A binder for this site on methylmalonyl-CoA mutase, from an unclassified Amycolatopsis, must satisfy the hydrogen-bonding groups of an exposed stretch of backbone while covering hydrophobic side chains that lie among arginines and glutamates.

Target sequence: MSRAMPRVLVVELGGPDPRAVALGRVLRDEGMEVVHAGPLDTTEQVLRIAEQEDPDAVGVLGGELRATLKDVRVFYLDEPADPASGVFETPEEAAEWLRGGRSHTSGTPSDRVR

Starting minibinder, 91 residues: HVRAEPKNLREELKKHPEPGSEIEAEVSREELKEAIRVIIELLEGPEPDELKGYIAQFKGGVLTFFAVEVNRPSRLRLIAELKRLLEELNQ

In silico complex, binder last:
Amino acid sequence: MSRAMPRVLVVELGGPDPRAVALGRVLRDEGMEVVHAGPLDTTEQVLRIAEQEDPDAVGVLGGELRATLKDVRVFYLDEPADPASGVFETPEEAAEWLRGGRSHTSGTPSDRVR
Amino acid sequence: HVRAEPKNLREELKKHPEPGSEIEAEVSREELKEAIRVIIELLEGPEPDELKGYIAQFKGGVLTFFAVEVNRPSRLRLIAELKRLLEELNQ
Repeated sequence: MSRAMPRVLVVELGGPDPRAVALGRVLRDEGMEVVHAGPLDTTEQVLRIAEQEDPDAVGVLGGELRATLKDVRVFYLDEPADPASGVFETPEEAAEWLRGGRSHTSGTPSDRVR
Repeated sequence: HVRAEPKNLREELKKHPEPGSEIEAEVSREELKEAIRVIIELLEGPEPDELKGYIAQFKGGVLTFFAVEVNRPSRLRLIAELKRLLEELNQ
């Protein structure tokens, strides 16, 4: 049913984006299942791939996914217009969020102390 | 985006490894089964572990492959899914 580790689909909507490789590396190092589909032209392509791959999350670079995916967390490494998505400065922050990094606030939130 | 004849799929898949590449072929049922075997062979072959994978979609007589970059768990899952589809087609 639920996976021991997240399955993450990584896509690029604004053409090739070097951050996609960096994101994929961080997620793989965390033990996550990663599918990097590279640059795609349309939201429709993303939806077709996501439907087939059944990911837990979709990371989108260089554009905004203007569609809703059922039971799929969508996140970005930029400042998108969609407030319902996760938006992170670094791949490491995205990885923490994907692993359920808010399981307990009693843990030291070092990313909150700068 | 590349359109290929079924008998040339192996060579076309080797020529277009980058993520985001899309290869299409119109296939009969028997050609679909052979295409799936070809992909499984490419994914399980003696080639170096390249983090390479393919997502296969079949709709309206057209088989489409999307080249992707994966890690080992995803690669193994994609192979298993292709094998399951092939078994289903052999019924």

All structures and binding effects described here are computed, not measured. Each variant makes one swap in the binder and is compared with the current lead, which changes only when a variant outranks it.

## Variant 1: p.Gly20Val

Valine replaces Gly20 in strand 2, which shares a backbone hydrogen bond with target Ala37. Predicted affinity after the swap is sharply reduced. No reliable bound pose emerges; the close backbone approach may leave no room for a branched side chain.

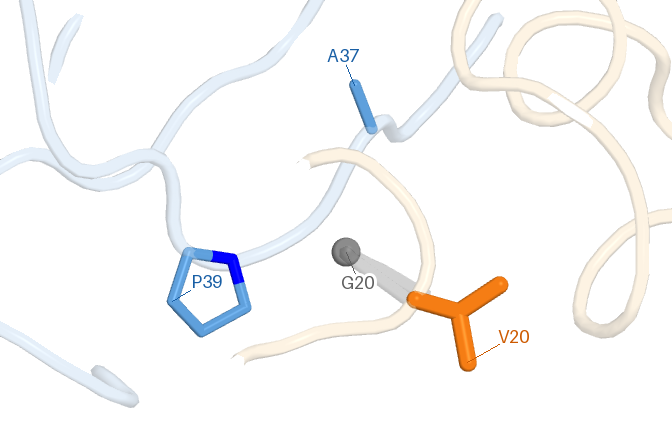
Binder swap p.Gly20Val overlaid on the earlier pose, with the old residue gray, the new one orange, and target Ala37 and Pro39 blue. Here and below, any dashes link polar atoms that lie close in one sampled model; only those that persist from model to model count as bonds in the text.

## Variant 2: p.Gln57His

Gln57 in strand 3, which hydrogen-bonds to target Arg48 and Gln52 and rests against the latter, becomes histidine. By the model's reckoning, this variant binds more weakly than the current lead. Its placement is uncertain, and the rigid ring may fail to reproduce glutamine's bonds.

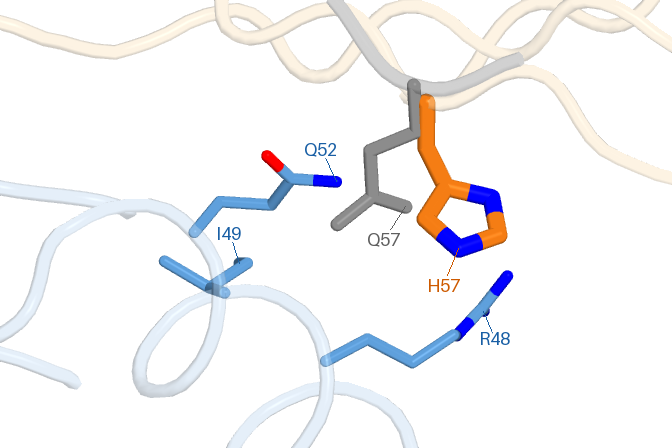
The p.Gln57His swap beside target Arg48, Ile49 and Gln52.

## Variant 3: p.Gln57Leu

Leucine replaces the same glutamine, removing the amide that bonds to target Arg48 and Gln52. The swap is predicted to be unfavorable for binding. The complex is poorly defined; leucine's shape perhaps offers too little packing to repay the lost bonds.

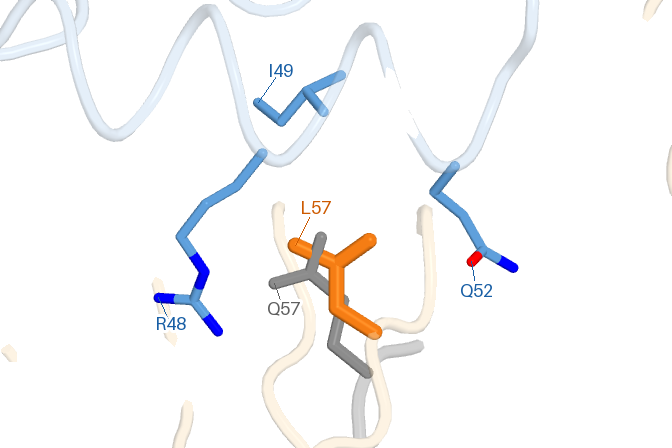
The p.Gln57Leu swap beside target Arg48, Ile49 and Gln52.

## Variant 4: p.Pro19Tyr

Tyrosine replaces loop residue Pro19, which grazes the target from His36 to Pro39. Computed affinity falls. No dependable pose shows why, although proline may help to shape the approach to binder strand 2.

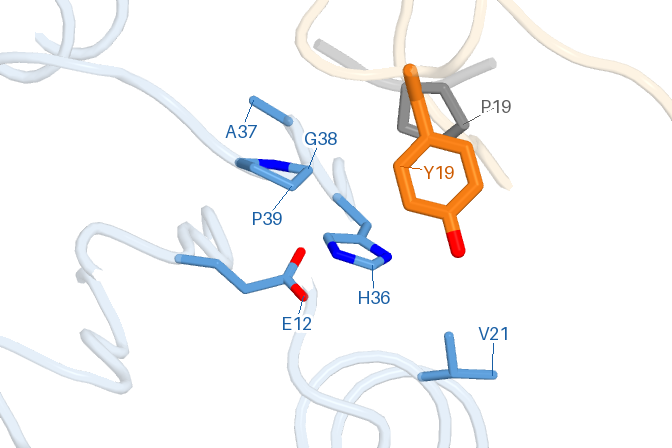
The p.Pro19Tyr swap near target His36, Ala37, Gly38 and Pro39.

## Variant 5: p.Asn71Ile

Loop residue Asn71, which leans on target Arg28 and hydrogen-bonds to the target backbone at Met32 and Val34, becomes isoleucine. The model rates this a much weaker binder and cannot place it reliably. Isoleucine's inability to form side-chain hydrogen bonds is a likely cause.

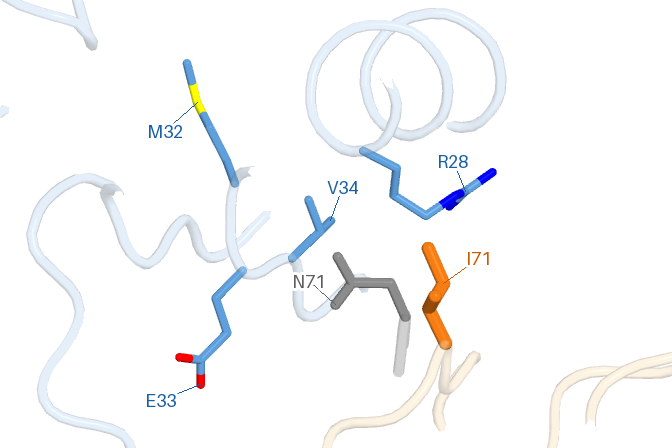
The p.Asn71Ile swap overlaid on the earlier pose, with target Arg28, Met32 and Val34.

## Variant 6: p.Leu51Glu

Glutamate replaces Leu51, a loop residue in marginal contact with target Arg28. The change is computed to disfavor binding. Despite the nearby positive charge, no convincing pose results, and the contacts do not explain the loss.

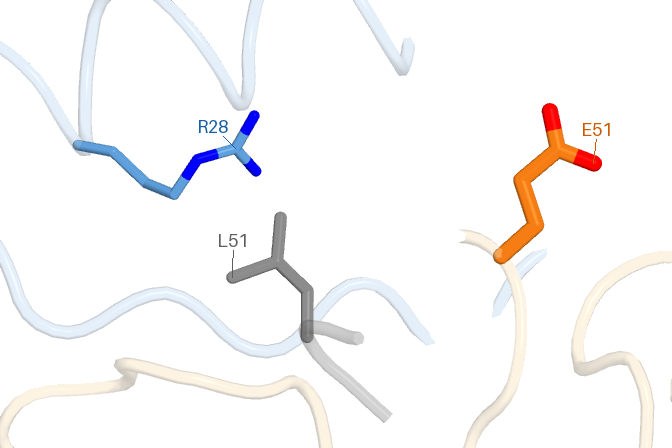
The p.Leu51Glu swap overlaid on the earlier pose, with target Arg28.

## Variant 7: p.Val70Phe

Val70 in strand 4, which sits against target Val35, becomes phenylalanine. Modelled affinity is essentially unchanged. The ring meets the same valine and gains no partner, suggesting that extra bulk is tolerated but adds little.

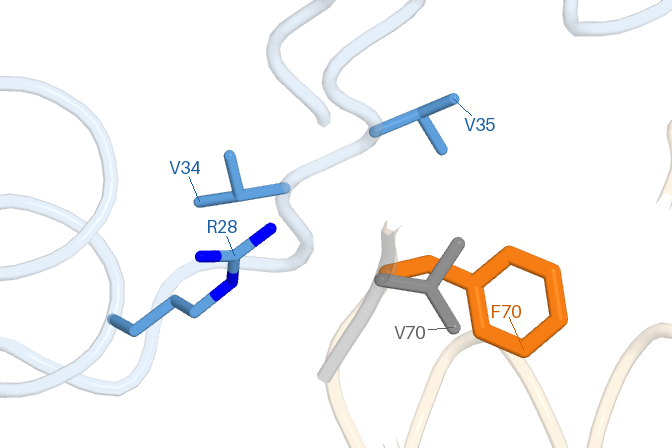
The p.Val70Phe swap with target Arg28, Val34 and Val35.

## Variant 8: p.Gln57Met

Methionine replaces Gln57, the hydrogen-bond partner of target Arg48 and Gln52. In the model, this variant binds about as well as the current lead. Methionine lies against target Arg48, Ile49 and Gln52, so its flexible chain may recover through packing what it loses in polar bonds.

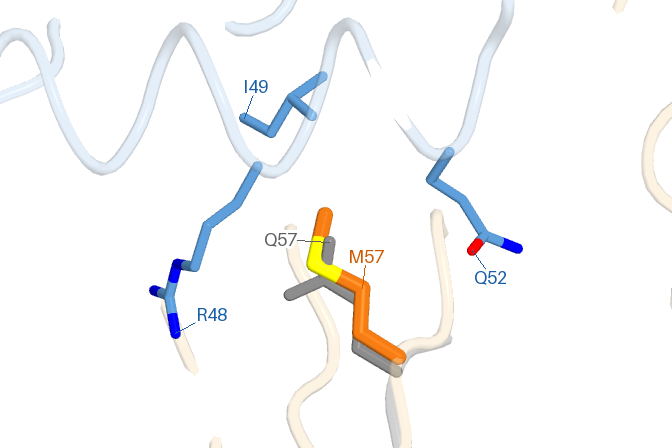
The p.Gln57Met swap beside target Arg48, Ile49 and Gln52.

## Variant 9: p.Ser74Ala

Ser74 in helix 3, which contacts target Glu33 and hydrogen-bonds to the backbone of target Val34, becomes alanine. The swap is predicted to favor binding, and this variant becomes the current lead.

Alanine keeps the Glu33 contact without the hydrogen bond. Elsewhere, binder Asn71 gains packing against target Val34, while binder Gln57 loses its bond to target Gln52. Alanine's preference for helices, and having no hydroxyl to strip of water, may outweigh the lost bonds.

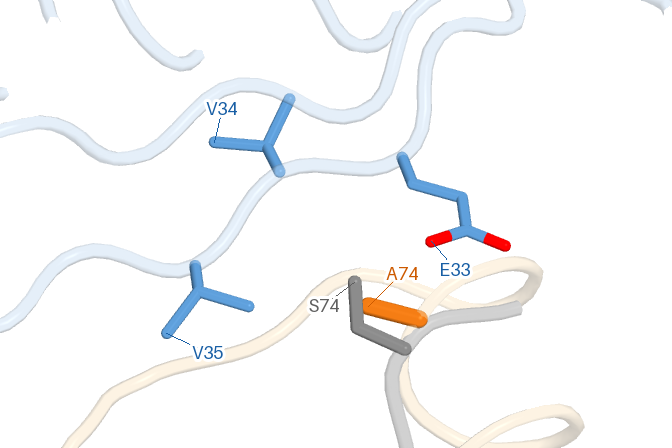
The p.Ser74Ala swap with target Glu33, Val34 and Val35.

## Variant 10: p.Arg77Met

Methionine replaces Arg77 in helix 3, which forms salt bridges with target Glu33 and Glu53 while lying against the like-charged target Arg7. Expected affinity drops steeply. No trustworthy pose remains, plausibly because a neutral side chain cannot bridge the two acids.

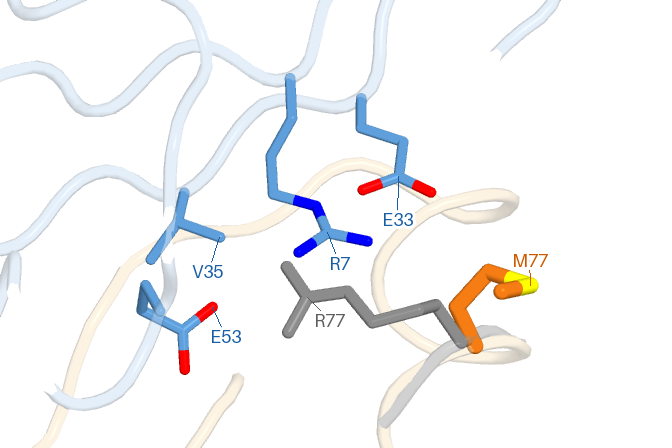
The p.Arg77Met swap overlaid on the earlier pose, with target Arg7, Glu33 and Glu53.

## Variant 11: p.Ala74Leu

The newly adopted Ala74, in contact with target Glu33, becomes leucine. By the model's reckoning, this is a far weaker binder than the current lead. Its pose is uncertain, but the acceptance of serine and alanine suggests a space that fits only small residues.

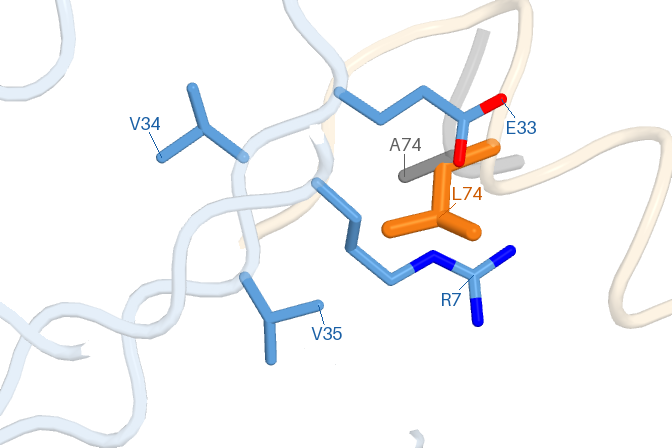
The p.Ala74Leu swap with target Arg7, Glu33, Val34 and Val35.

## Variant 12: p.Arg77Asn

Asparagine replaces Arg77, the bridge between target Glu33 and Glu53. The swap is unfavorable for modelled binding. Asn77 hydrogen-bonds to target Arg7, and new contacts elsewhere include a salt bridge from binder Lys59 to target Glu51. These apparently fall short of replacing arginine's two charge pairs.

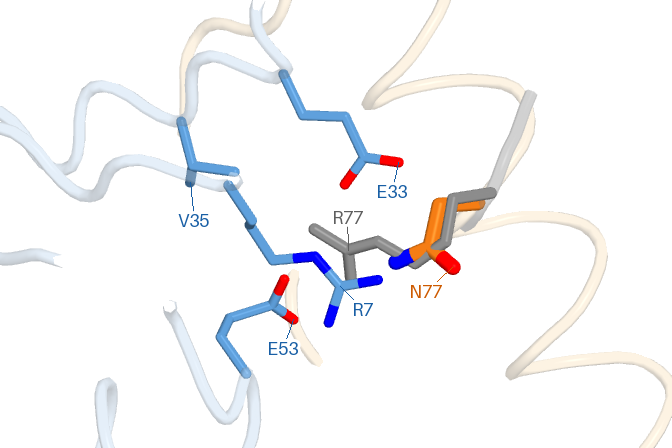
The p.Arg77Asn swap among target Arg7, Glu33 and Glu53.

## Variant 13: p.Gln57Ser

Gln57, which in the current lead only brushes target Arg48 and Gln52, becomes serine. Predicted affinity is reduced. Serine retains just a faint contact with Gln52, and binder Glu22 loses a hydrogen bond to target Gln45. The side chain is probably too short to engage the target helix.

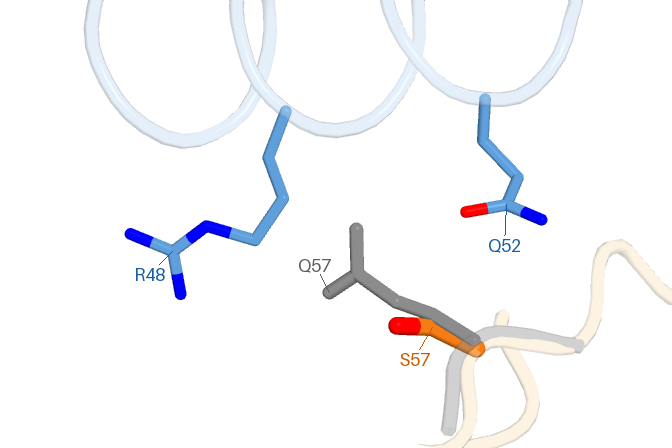
The p.Gln57Ser swap beside target Arg48 and Gln52.

## Variant 14: p.Leu78His

Histidine replaces Leu78 in helix 3, which scarcely reaches target Glu53. The model judges this variant a stronger binder, and it becomes the current lead, retaining Ala74. His78 both presses against Glu53 and hydrogen-bonds to it, although a salt bridge from binder Glu22 to target Arg48 is lost. A hydrogen-bond donor likely suits the carboxylate better than a hydrocarbon does.

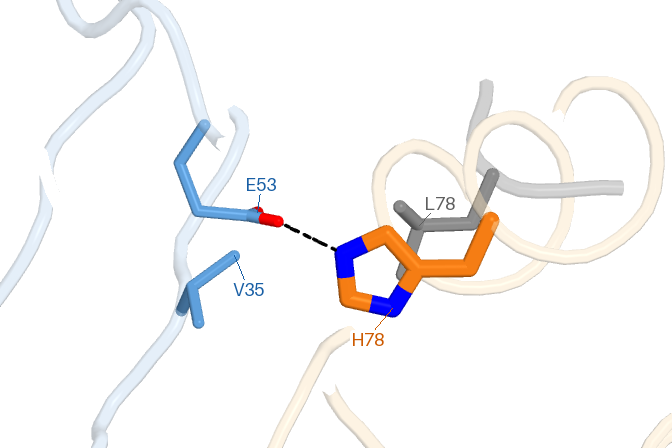
The p.Leu78His swap with target Val35 and Glu53.

## Variant 15: p.Asn71Asp

Aspartate replaces Asn71, which touches target Arg28 and bonds to the target backbone at Met32 and Val34. The swap is predicted to impair binding. The Arg28 contact survives, but the hydrogen bonds disappear. Aspartate, like isoleucine, lacks a side-chain donor, which points to asparagine's amide as the important feature.

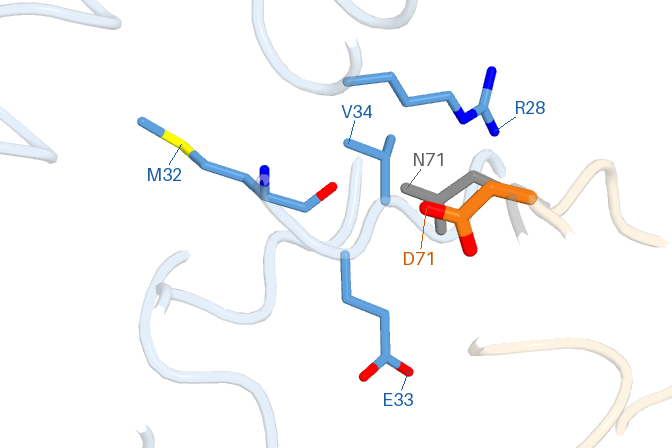
The p.Asn71Asp swap with target Arg28, Met32 and Val34.

## Variant 16: p.Arg77Trp

Arg77, paired with target Glu33 and Glu53, becomes tryptophan. Computed affinity declines. The ring rests against target Arg7 and Glu53, while binder Ala74 loses contact with target Glu33. Aromatic packing seems an inadequate substitute for the salt bridges.

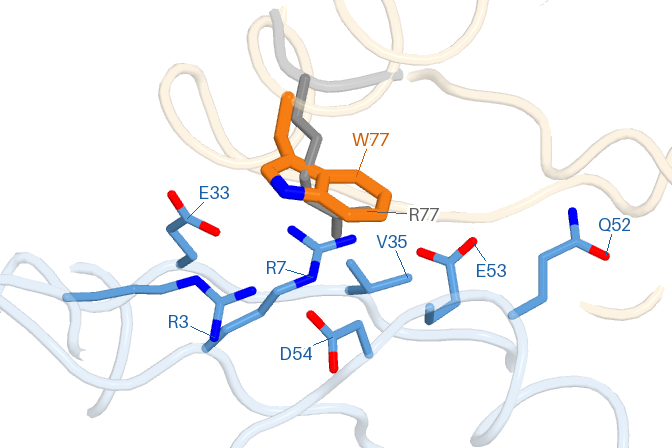
The p.Arg77Trp swap among target Arg7, Glu33 and Glu53.

## Variant 17: p.Ala56Tyr

Tyrosine replaces Ala56 in strand 3, whose backbone hydrogen-bonds to target Gln52. The model ranks this a weaker binder than the current lead. The backbone bond persists and the ring adds no contact, leaving the decline unexplained.

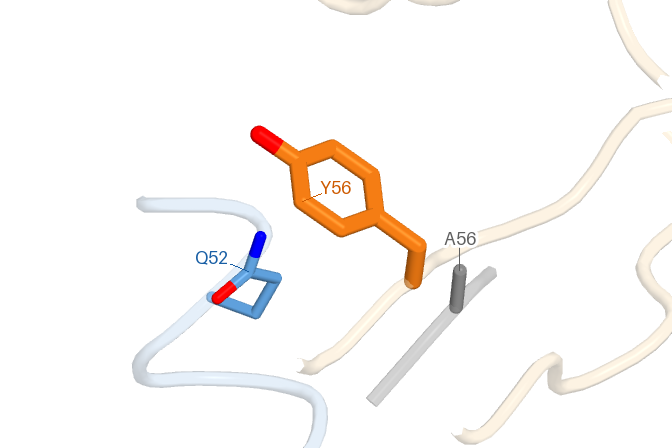
The p.Ala56Tyr swap beside target Gln52.

## Variant 18: p.Arg77Asp

Aspartate replaces Arg77, reversing the charge that pairs with target Glu33 and Glu53. The swap is computed to be unfavorable for binding. Asp77 sits against the like-charged Glu33 and forms neither bridge. New salt bridges, from binder Glu22 to target Arg48 and binder Glu81 to target Arg7, apparently do not make up the difference.

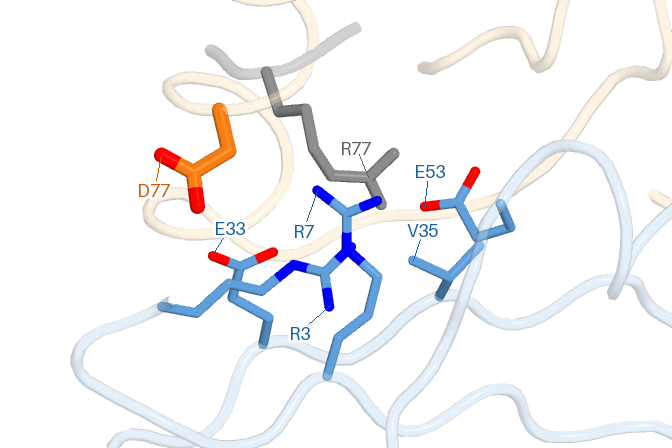
The p.Arg77Asp swap among target Arg7, Glu33 and Glu53.

## Variant 19: p.Gln57Ile

Gln57, now only skimming target Arg48, Ile49 and Gln52, becomes isoleucine. Predicted affinity improves, and the swap is kept. Ile57 nestles against Arg48 and Gln52. Target Arg48 also gains a salt bridge with binder Glu22 and a hydrogen bond with binder Thr64, while binder Phe66 meets target Gln45.

Isoleucine's β-branched shape may steady the strand while supplying packing. Hydrophobicity alone is an unlikely explanation, since leucine ranks lower than glutamine and methionine level with it, albeit in an earlier lead.

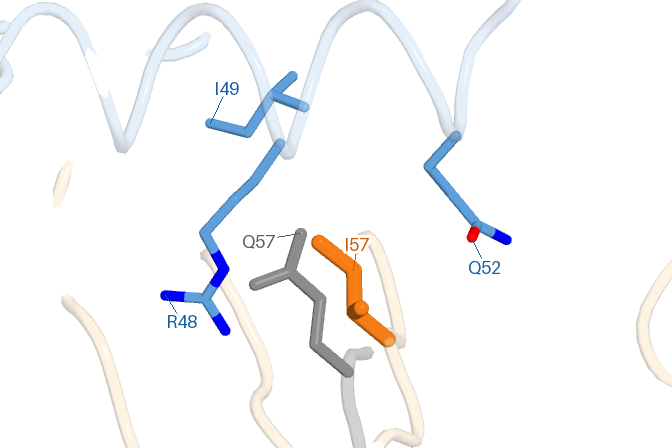
The p.Gln57Ile swap beside target Arg48, Ile49 and Gln52.

## The resulting design and the site's preferences

The best design overall combines p.Ser74Ala, p.Leu78His and p.Gln57Ile. It is predicted to bind far better than the start, with a confidently modelled interface.

Final sequence: HVRAEPKNLREELKKHPEPGSEIEAEVSREELKEAIRVIIELLEGPEPDELKGYIAIFKGGVLTFFAVEVNRPARLRHIAELKRLLEELNQ

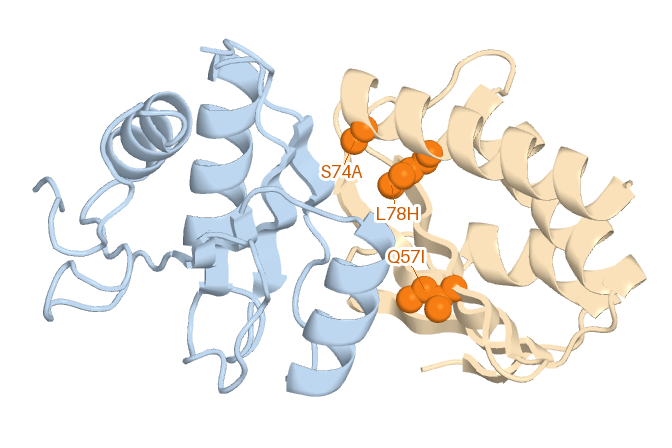
The final complex, with the target pale blue, the binder pale orange, and the side chains of binder Ile57, Ala74 and His78 as orange spheres.

The predictions favor a binder that pairs its backbone with target Ala37, His36 and Val34, through binder Gly20, Glu69 and Asn71 respectively. Alongside, binder Phe66 covers target Leu40 and Ile49, and binder Val68 and Val70 cover target Val35. The preferred binder side chains are a donor amide at 71, alanine at 74, arginine at 77 to bridge target Glu33 and Glu53, histidine at 78 as a further partner for Glu53, and isoleucine at 57 against the target helix.

The predictions disfavor added bulk at binder positions 20, 56 and 74, tyrosine for Pro19, glutamate for Leu51, and histidine, leucine or serine at 57. Every tested replacement of binder Asn71 or Arg77 lowers predicted affinity, even when new contacts form elsewhere.